# Tuning an antibody against an Azospirillum DUF2513 protein

The starting design is an antibody Fv that sits across helices and loops of a DUF2513 domain-containing protein from Azospirillum. All structures and binding effects here are computed, not measured.

Target: MPKPQYSSRLMVQGYLTQDQIMLLLTADPGTGEVYTQSADAPCAAPEWLVVECHDRGLITPGDGPGRWRLSPDGWDAWNALLD

Starting design: VH: EVQLVQSGAEVKKPGESLKISCKGSGYTFTDFIIGWVRQMPGKGLEWMGMIVVERSIVYYSEKFKVQVTISADKSISTAYLQWSSLKASDTAMYYCARSSEEDVLVYDYWGQGTLVTVSS VL: DIVMTQTPLSLSVTPGQPASISCRSSQSLVNPLIPGTLHWYLQKPGQSPQLLIYENSKRASGVPDRFSGSGSGTDFTLKISRVEAEDVGVYYCMQSLTVKLTFGQGTKVEIK

Folding the sequences together gives this model.
């Protein structure tokens, strides 16, 4: 099991908000995809939260329009919550 | 008002299956985490696991990971704790609890508990 | 698993006197991405647990200011400045350094 790592960039930005933590906890452990809205369904994560997590460097565009996945920093944060 | 209402007490024999429930009301069920906590008679609290309801992603305590199944039915705002084969050592009070808005890993609303008695 | 050790396990207090409960973790509870990861619950006789203190020192809604939490790293303390009859029950610390939560073994507080 890899040890938790904290990138310098994440540490400088400070604590995660509770909404950010909740979004990270929706991540698929295999693909890293986080729960965000599809084109045809109400958003489970509001767009402001998706923008906030992206601006913080936690998520990056996934496989298709409106889909998002954990970035490398996002994986570090996710591992810090689990380990 | 936020409420978590659990199913009633159970008396079972070893080897039987069981599924107990926790129904949330007074809030948007899918926005929160539901945790399960065991309390054996005369003993302290033990965290069993939790479910991120929106995606049905479950995080288990290593102790309970192969012992129980945690699930939810979003259509009826209900979380479940389930055993496929009960043991006498499963005799305990079981609580469900909801994550707080201030900290998602902290529980601010609790169900009333479900007493499970497993004996020959 | 992170082991949480409470002392004392039982405490008898004269009404109006202070009480202090210690909680020690098997490893540091500091996470630079998560504010405070040590919390306190009270289970009054015959009741479900209730949140008392979260994130080391923050009081939950409705909790009187005679309750205070302090500490960092591995050593944490819950203090009751003046114990009242309604404060009887079992106090549990809980860590949330990760999603794999663990409770201390509990401290029973009673009035003598």
């Amino acid at each position: 099991m890899p040890k938790p790592q904290y990138s310098s960039r994440l540490m400088v930005q400070g604590y995660l908000t509770q909404d950010q933590i909740m979004l990270l906890l929706t991540a698929d452990p295999g693909t890293g995809e986080v729960y965000t809205q599809s084109a045809d369904a109400p958003c489970a994560a509001p767009e402001w939260l998706v923008v906030e997590c992206h601006d913080r460097g936690l998520i990056t565009p996934g496989d298709g329009p409106g889909r998002w996945r954990l970035s490398p920093d996002g994986w570090d944060a996710w591992n810090a919550l689990l380990d | 008002e936020v409420q978590l209402v659990q199913s009633g007490a159970e008396v079972k024999k070893p080897g039987e299956s069981l599924k107990i429930s926790c129904k949330g009301s007074g809030y948007t069920f899918t926005d929160f985490i539901i945790g399960w906590v065991r309390q054996m008679p005369g003993k302290g609290l033990e965290w069993m696991g939790m479910i991120v309801v929106e995606r049905s992603i479950v995080y288990y305590s290593e102790k309970f990971k192969v012992q129980v199944t945690i699930s939810a039915d979003k259509s009826i705002s209900t979380a479940y704790l389930q055993w496929s084969s009960l043991k006498a050592s499963d005799t305990a009070m079981y609580y469900c609890a909801r994550s707080s808005e201030e900290d998602v890993l902290v529980y601010d609303y609790w169900g009333q508990g479900t007493l499970v008695t497993v004996s020959s | 698993d992170i082991v949480m050790t409470q002392t004392p396990l039982s405490l008898s207090v004269t009404p109006g006197q202070p009480a202090s409960i210690s909680c020690r973790s098997s490893q540091s509870l500091v996470n630079p991405l998560i504010p405070g990861t040590l919390h306190w619950y009270l289970q009054k006789p015959g009741q479900s647990p209730q949140l008392l203190i979260y994130e080391n020192s923050k009081r939950a809604s409705g909790v009187p200011d005679r309750f205070s939490g302090s500490g960092s790293g591995t050593d944490f303390t819950l203090k009751i400045s003046r114990v009242e009859a309604e404060d009887v029950g079992v106090y549990y610390c809980m860590q949330s350094l990760t999603v794999k939560l663990t409770f201390g073994q509990g401290t029973k507080v009673e009035i003598k």

H: and L: mark the binder's heavy and light chains, and unprefixed residues belong to the target. Numbering is sequential along each chain.

The heavy chain covers the target's Q18–T26 stretch and Y35. The light chain rests against Y15 and L82 and forms backbone hydrogen bonds with L16 and L81. Each mutant is built on, and compared with, the best design so far: the template.

## 1. What do H:Y59L and L:N31I do?

H:Y59 hydrogen-bonds to the L25 backbone and lies against L25 and L82, while L:N31 grazes Y6, Y15 and A80. The pair is predicted to weaken binding sharply. No reliable pose emerges, leaving the cause open.

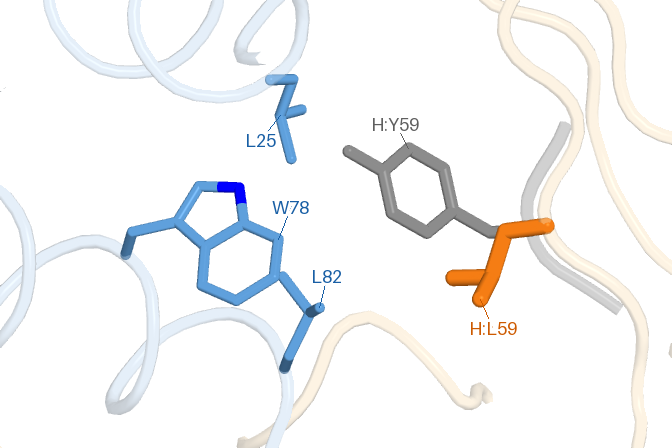
H:Y59L overlaid on the template pose, with the old side chain gray, the new one orange and target residues L25, W78 and L82 blue. Throughout, dashed lines are the polar contacts of just the one model drawn; some don't hold up in repeat predictions, and the text doesn't count them.

## 2. How about H:Y59W with L:V99S?

H:Y59 shares L82 with L:V99, whose backbone bonds to L81. Predicted binding is far weaker, and the pose is uncertain. Tryptophan may crowd this leucine patch, or serine may cover it poorly.

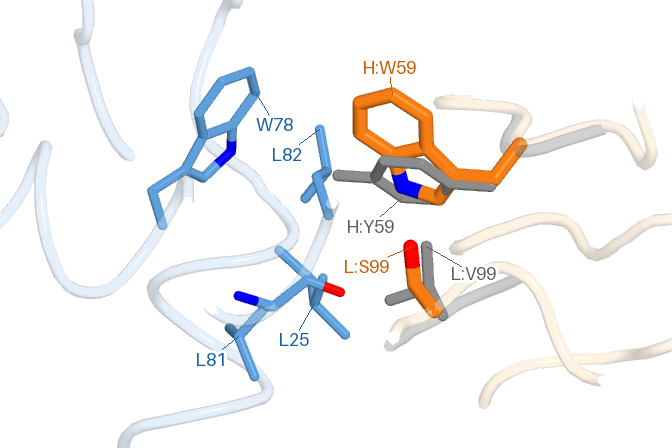
H:Y59W and L:V99S overlaid on the template pose near L25, W78, L81 and L82.

## 3. What follows from H:I33W and L:K100M?

H:I33 rests on M22, and L:K100 brushes L82. These changes are predicted to weaken binding greatly. Without a dependable pose, crowding at M22 is only a guess.

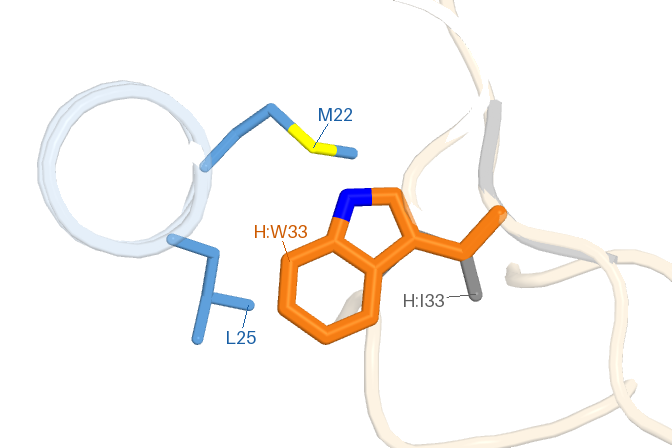
H:I33W overlaid on the template pose beside M22 and L25.

## 4. Where do H:I33L and H:D103S lead?

H:I33 contacts M22, while H:D103, in CDR-H3, just reaches Q18. Predicted binding stays about level, so the template stands. Both new residues keep those contacts, and H:V52 settles against T26. Leucine probably fits because it matches isoleucine in size and hydrophobicity.

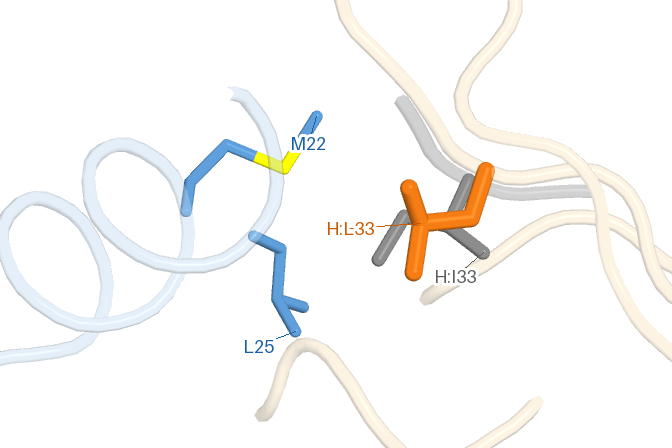
H:I33L beside M22 and L25.

## 5. What happens with H:V52T and L:K100S?

H:V52 lightly touches M22, L25 and T26, as L:K100 does L82. The mutant is predicted to bind much more weakly and has no settled pose. Threonine may put a hydroxyl in a greasy spot, though losing the lysine could also matter.

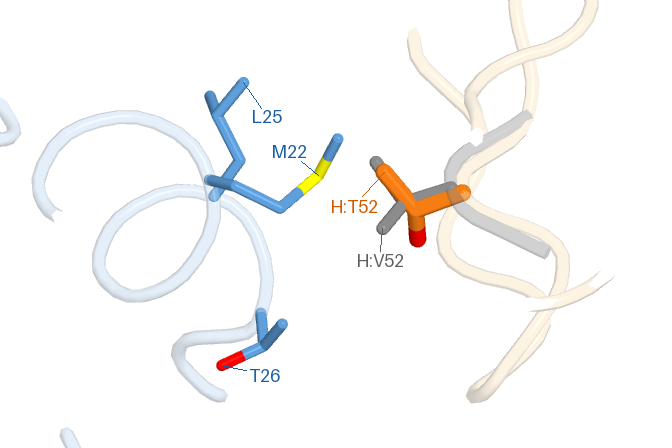
H:V52T overlaid on the template pose near M22, L25 and T26.

## 6. How do H:M50W and L:V99W fare?

H:M50 skims L25, and L:V99 holds L81 and L82. Two tryptophans are predicted to weaken binding severely. The pose is unreliable, but their rings may be too large for this close-fitting patch.

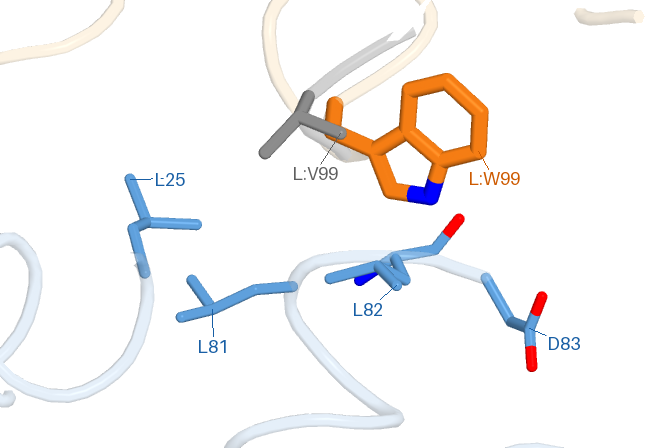
L:V99W overlaid on the template pose near L25, L81, L82 and D83.

## 7. What about H:I57E and L:P35G?

H:I57 leans on T26, and L:P35 on Y15. Predicted binding falls steeply, with no clear placement on the target. Glutamate might bury a charge, or glycine might loosen CDR-L1.

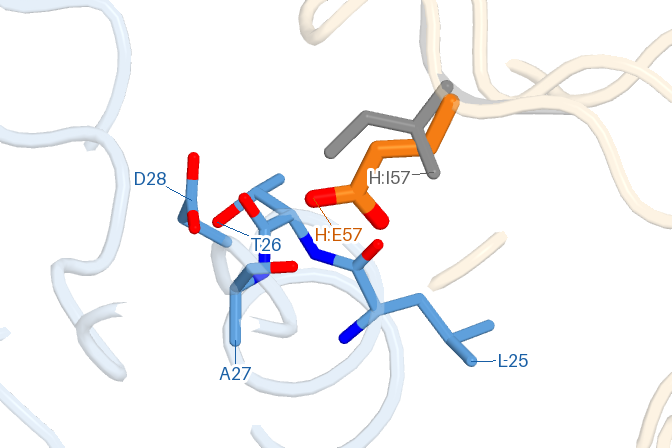
H:I57E overlaid on the template pose near L25, T26, A27 and D28.

## 8. What comes of H:R55D and L:L33F?

H:R55 lies along T26 and Y35. L:L33 nestles among Y6, L10, L16 and A77, bonding backbone to backbone with L16. Together the changes are predicted to weaken binding drastically. The new contacts are uncertain, but aspartate lacks arginine's reach, and phenylalanine may overfill its niche.

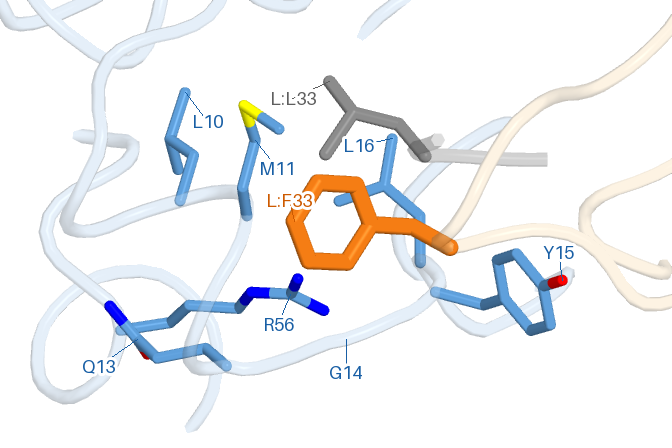
L:L33F overlaid on the template pose near L10, M11, Y15 and L16.

## 9. How does H:Y59W pair with H:D103F?

The tyrosine meets L25 and L82, and the aspartate grazes Q18. Binding is predicted to be much weaker. No trustworthy pose results, and added bulk at either site could be responsible.

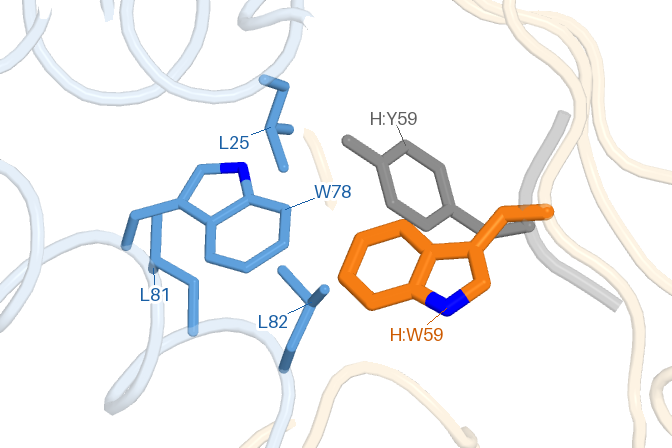
H:Y59W overlaid on the template pose near L25, W78, L81 and L82.

## 10. What do H:E102T and L:N31W bring?

H:E102 sits at the fringe of Q18, and L:N31 at that of Y6, Y15 and A80. This pair is predicted to weaken binding greatly, leaving the pose unresolved. A light contact may not mean there is room for tryptophan.

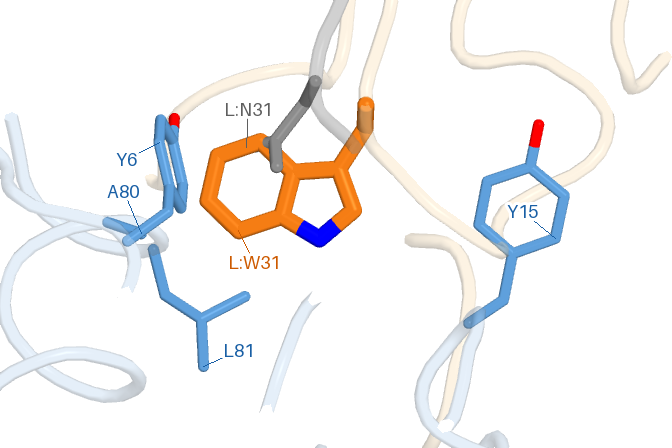
L:N31W overlaid on the template pose near Y6, Y15, A80 and L81.

## 11. And H:Y59W with H:E102P?

H:Y59 bridges L25 and L82, while H:E102 brushes Q18. Predicted binding again drops sharply, without a reliable pose. Proline may distort CDR-H3, but three poor results with different partners cast suspicion on H:Y59W.

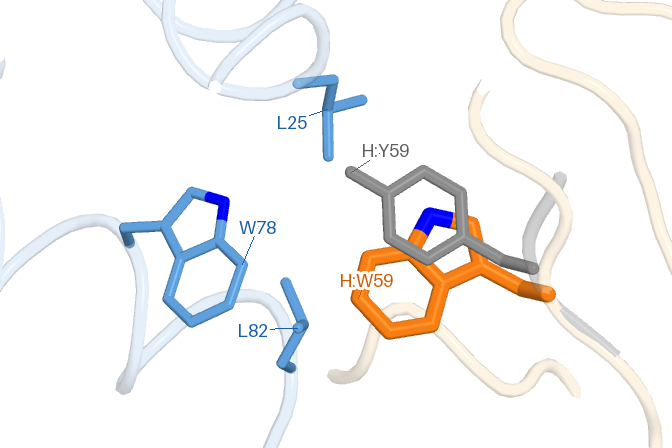
H:Y59W overlaid on the template pose near L25, W78 and L82.

## 12. What happens with H:I33L and L:P35E?

H:I33 touches M22, and L:P35 touches Y15. The pair is predicted to strengthen binding, and this mutant becomes the template.

Both new residues keep the same partners, while H:R55 loses contact with Y35 and H:V104 with M22, so the contacts do not explain the gain. H:I33L appeared in a neutral pair earlier, which hints at the glutamate, but neither change is tested alone.

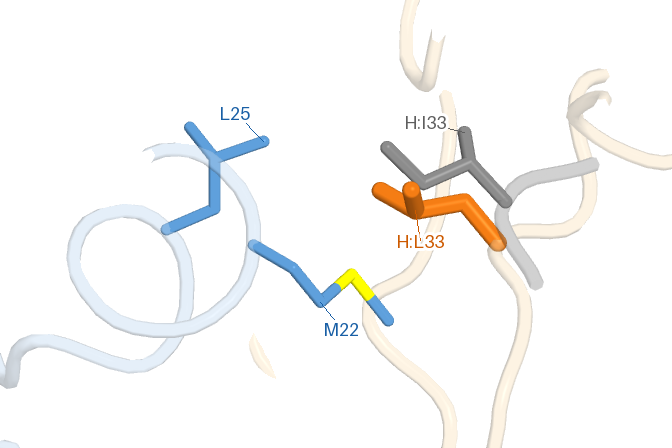
H:I33L beside M22 and L25.

## 13. How do H:E54V and H:D103N fare?

In the new template, H:E54 only skims C43 and A44, and H:D103 rests on Q18. Replacing both acids is predicted to strengthen binding, so both changes join the template.

H:V54 now sits against Y35, H:N103 stays on Q18, and L:N31 gains a hydrogen bond to the A80 backbone. Valine plausibly suits the aromatic ring better than a carboxylate does, although the neutral asparagine may contribute too.

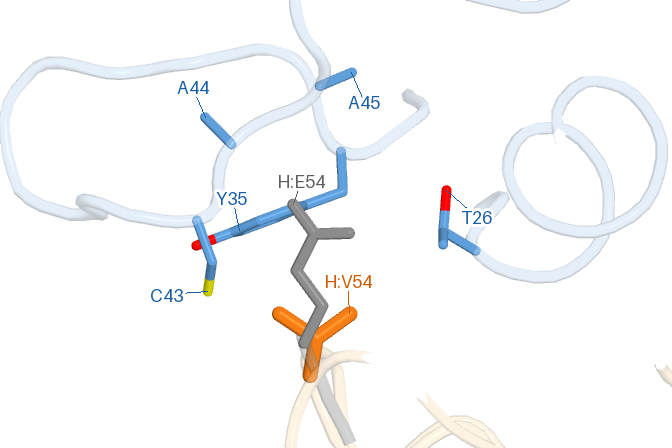
H:E54V among T26, Y35, C43, A44 and A45.

## 14. Where do H:Y59N and L:L33I lead?

H:Y59 now hydrogen-bonds to W78 as well as L25, and still touches L82. L:L33 contacts L16 and A77. Predicted binding is essentially unchanged, and the template stays.

H:N59 hardly reaches L82, and L:V99 loses a contact with L25. Meanwhile, L:I33 keeps its partners and backbone bond and adds A80 and L81. Gains on one chain may offset losses on the other.

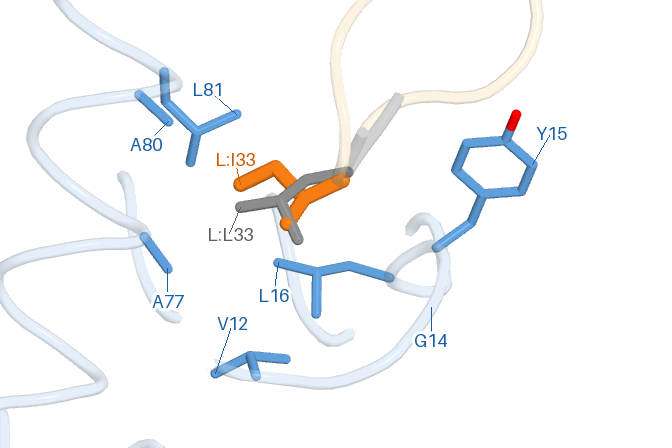
L:L33I among V12, Y15, L16, A77, A80 and L81.

## 15. What comes of H:V52W and H:R55W?

H:V52 sits on L25 and T26. H:R55 bonds to the backbones of T26 and E33 and lies against Y35. These changes are predicted to weaken binding substantially.

H:W52 touches M22 and T26, and H:W55 touches T26, Y35 and S38. New contacts form elsewhere with M22 and V12, but H:V54 leaves Y35 and H:V104 leaves I21. The extra bulk probably cannot repay those losses and arginine's missing hydrogen bonds.

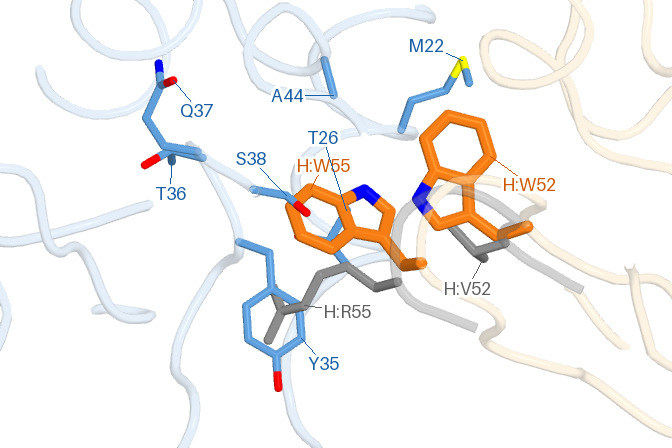
H:R55W and H:V52W near M22, T26, Y35 and S38.

## What this target wants

The best design is mutant 13, carrying H:I33L, H:E54V, H:D103N and L:P35E. It is predicted to bind far more strongly than the start, and its modelled interface is confident.

Final design: VH: EVQLVQSGAEVKKPGESLKISCKGSGYTFTDFLIGWVRQMPGKGLEWMGMIVVVRSIVYYSEKFKVQVTISADKSISTAYLQWSSLKASDTAMYYCARSSEENVLVYDYWGQGTLVTVSS VL: DIVMTQTPLSLSVTPGQPASISCRSSQSLVNPLIEGTLHWYLQKPGQSPQLLIYENSKRASGVPDRFSGSGSGTDFTLKISRVEAEDVGVYYCMQSLTVKLTFGQGTKVEIK

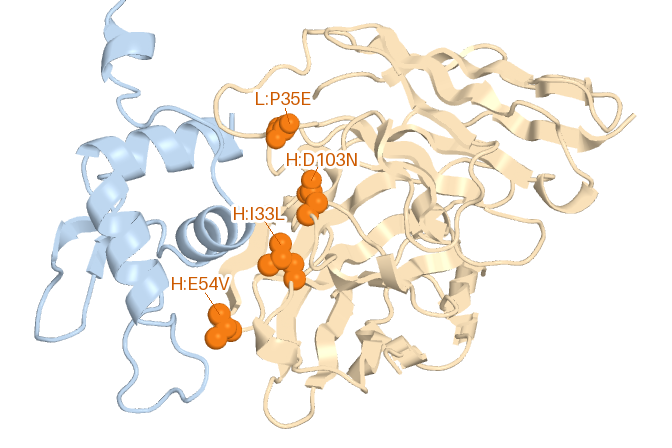
The final complex, with the target pale blue, the binder pale orange and side chains that differ from the start as orange spheres.

The predictions favor modest aliphatic side chains on the target's hydrophobic surface: H:L33 on M22, H:V52 on L25, H:V54 on Y35 and H:V104 on I21. The light chain adds leucine or isoleucine at position 33 against L16 and A77, with L:I34, L:T98 and L:V99 around L81. L:E35 covers Y15, and neutral H:N103 meets Q18.

Hydrogen bonds frame this packing. The backbones of L:L33, L:V99 and H:V104 engage L16, L81 and Q18, while the polar residues H:R55, H:Y59 and L:N31 reach the target's backbone. The tyrosine appears replaceable by asparagine, at least alongside L:L33I.

Above all, the predictions argue against new large aromatics at the positions tried: every mutant introducing tryptophan or phenylalanine is expected to bind far more weakly. They also suggest caution with polar replacements at H:V52, H:I57 and L:V99. Because all changes come in pairs, each single-position preference remains an inference.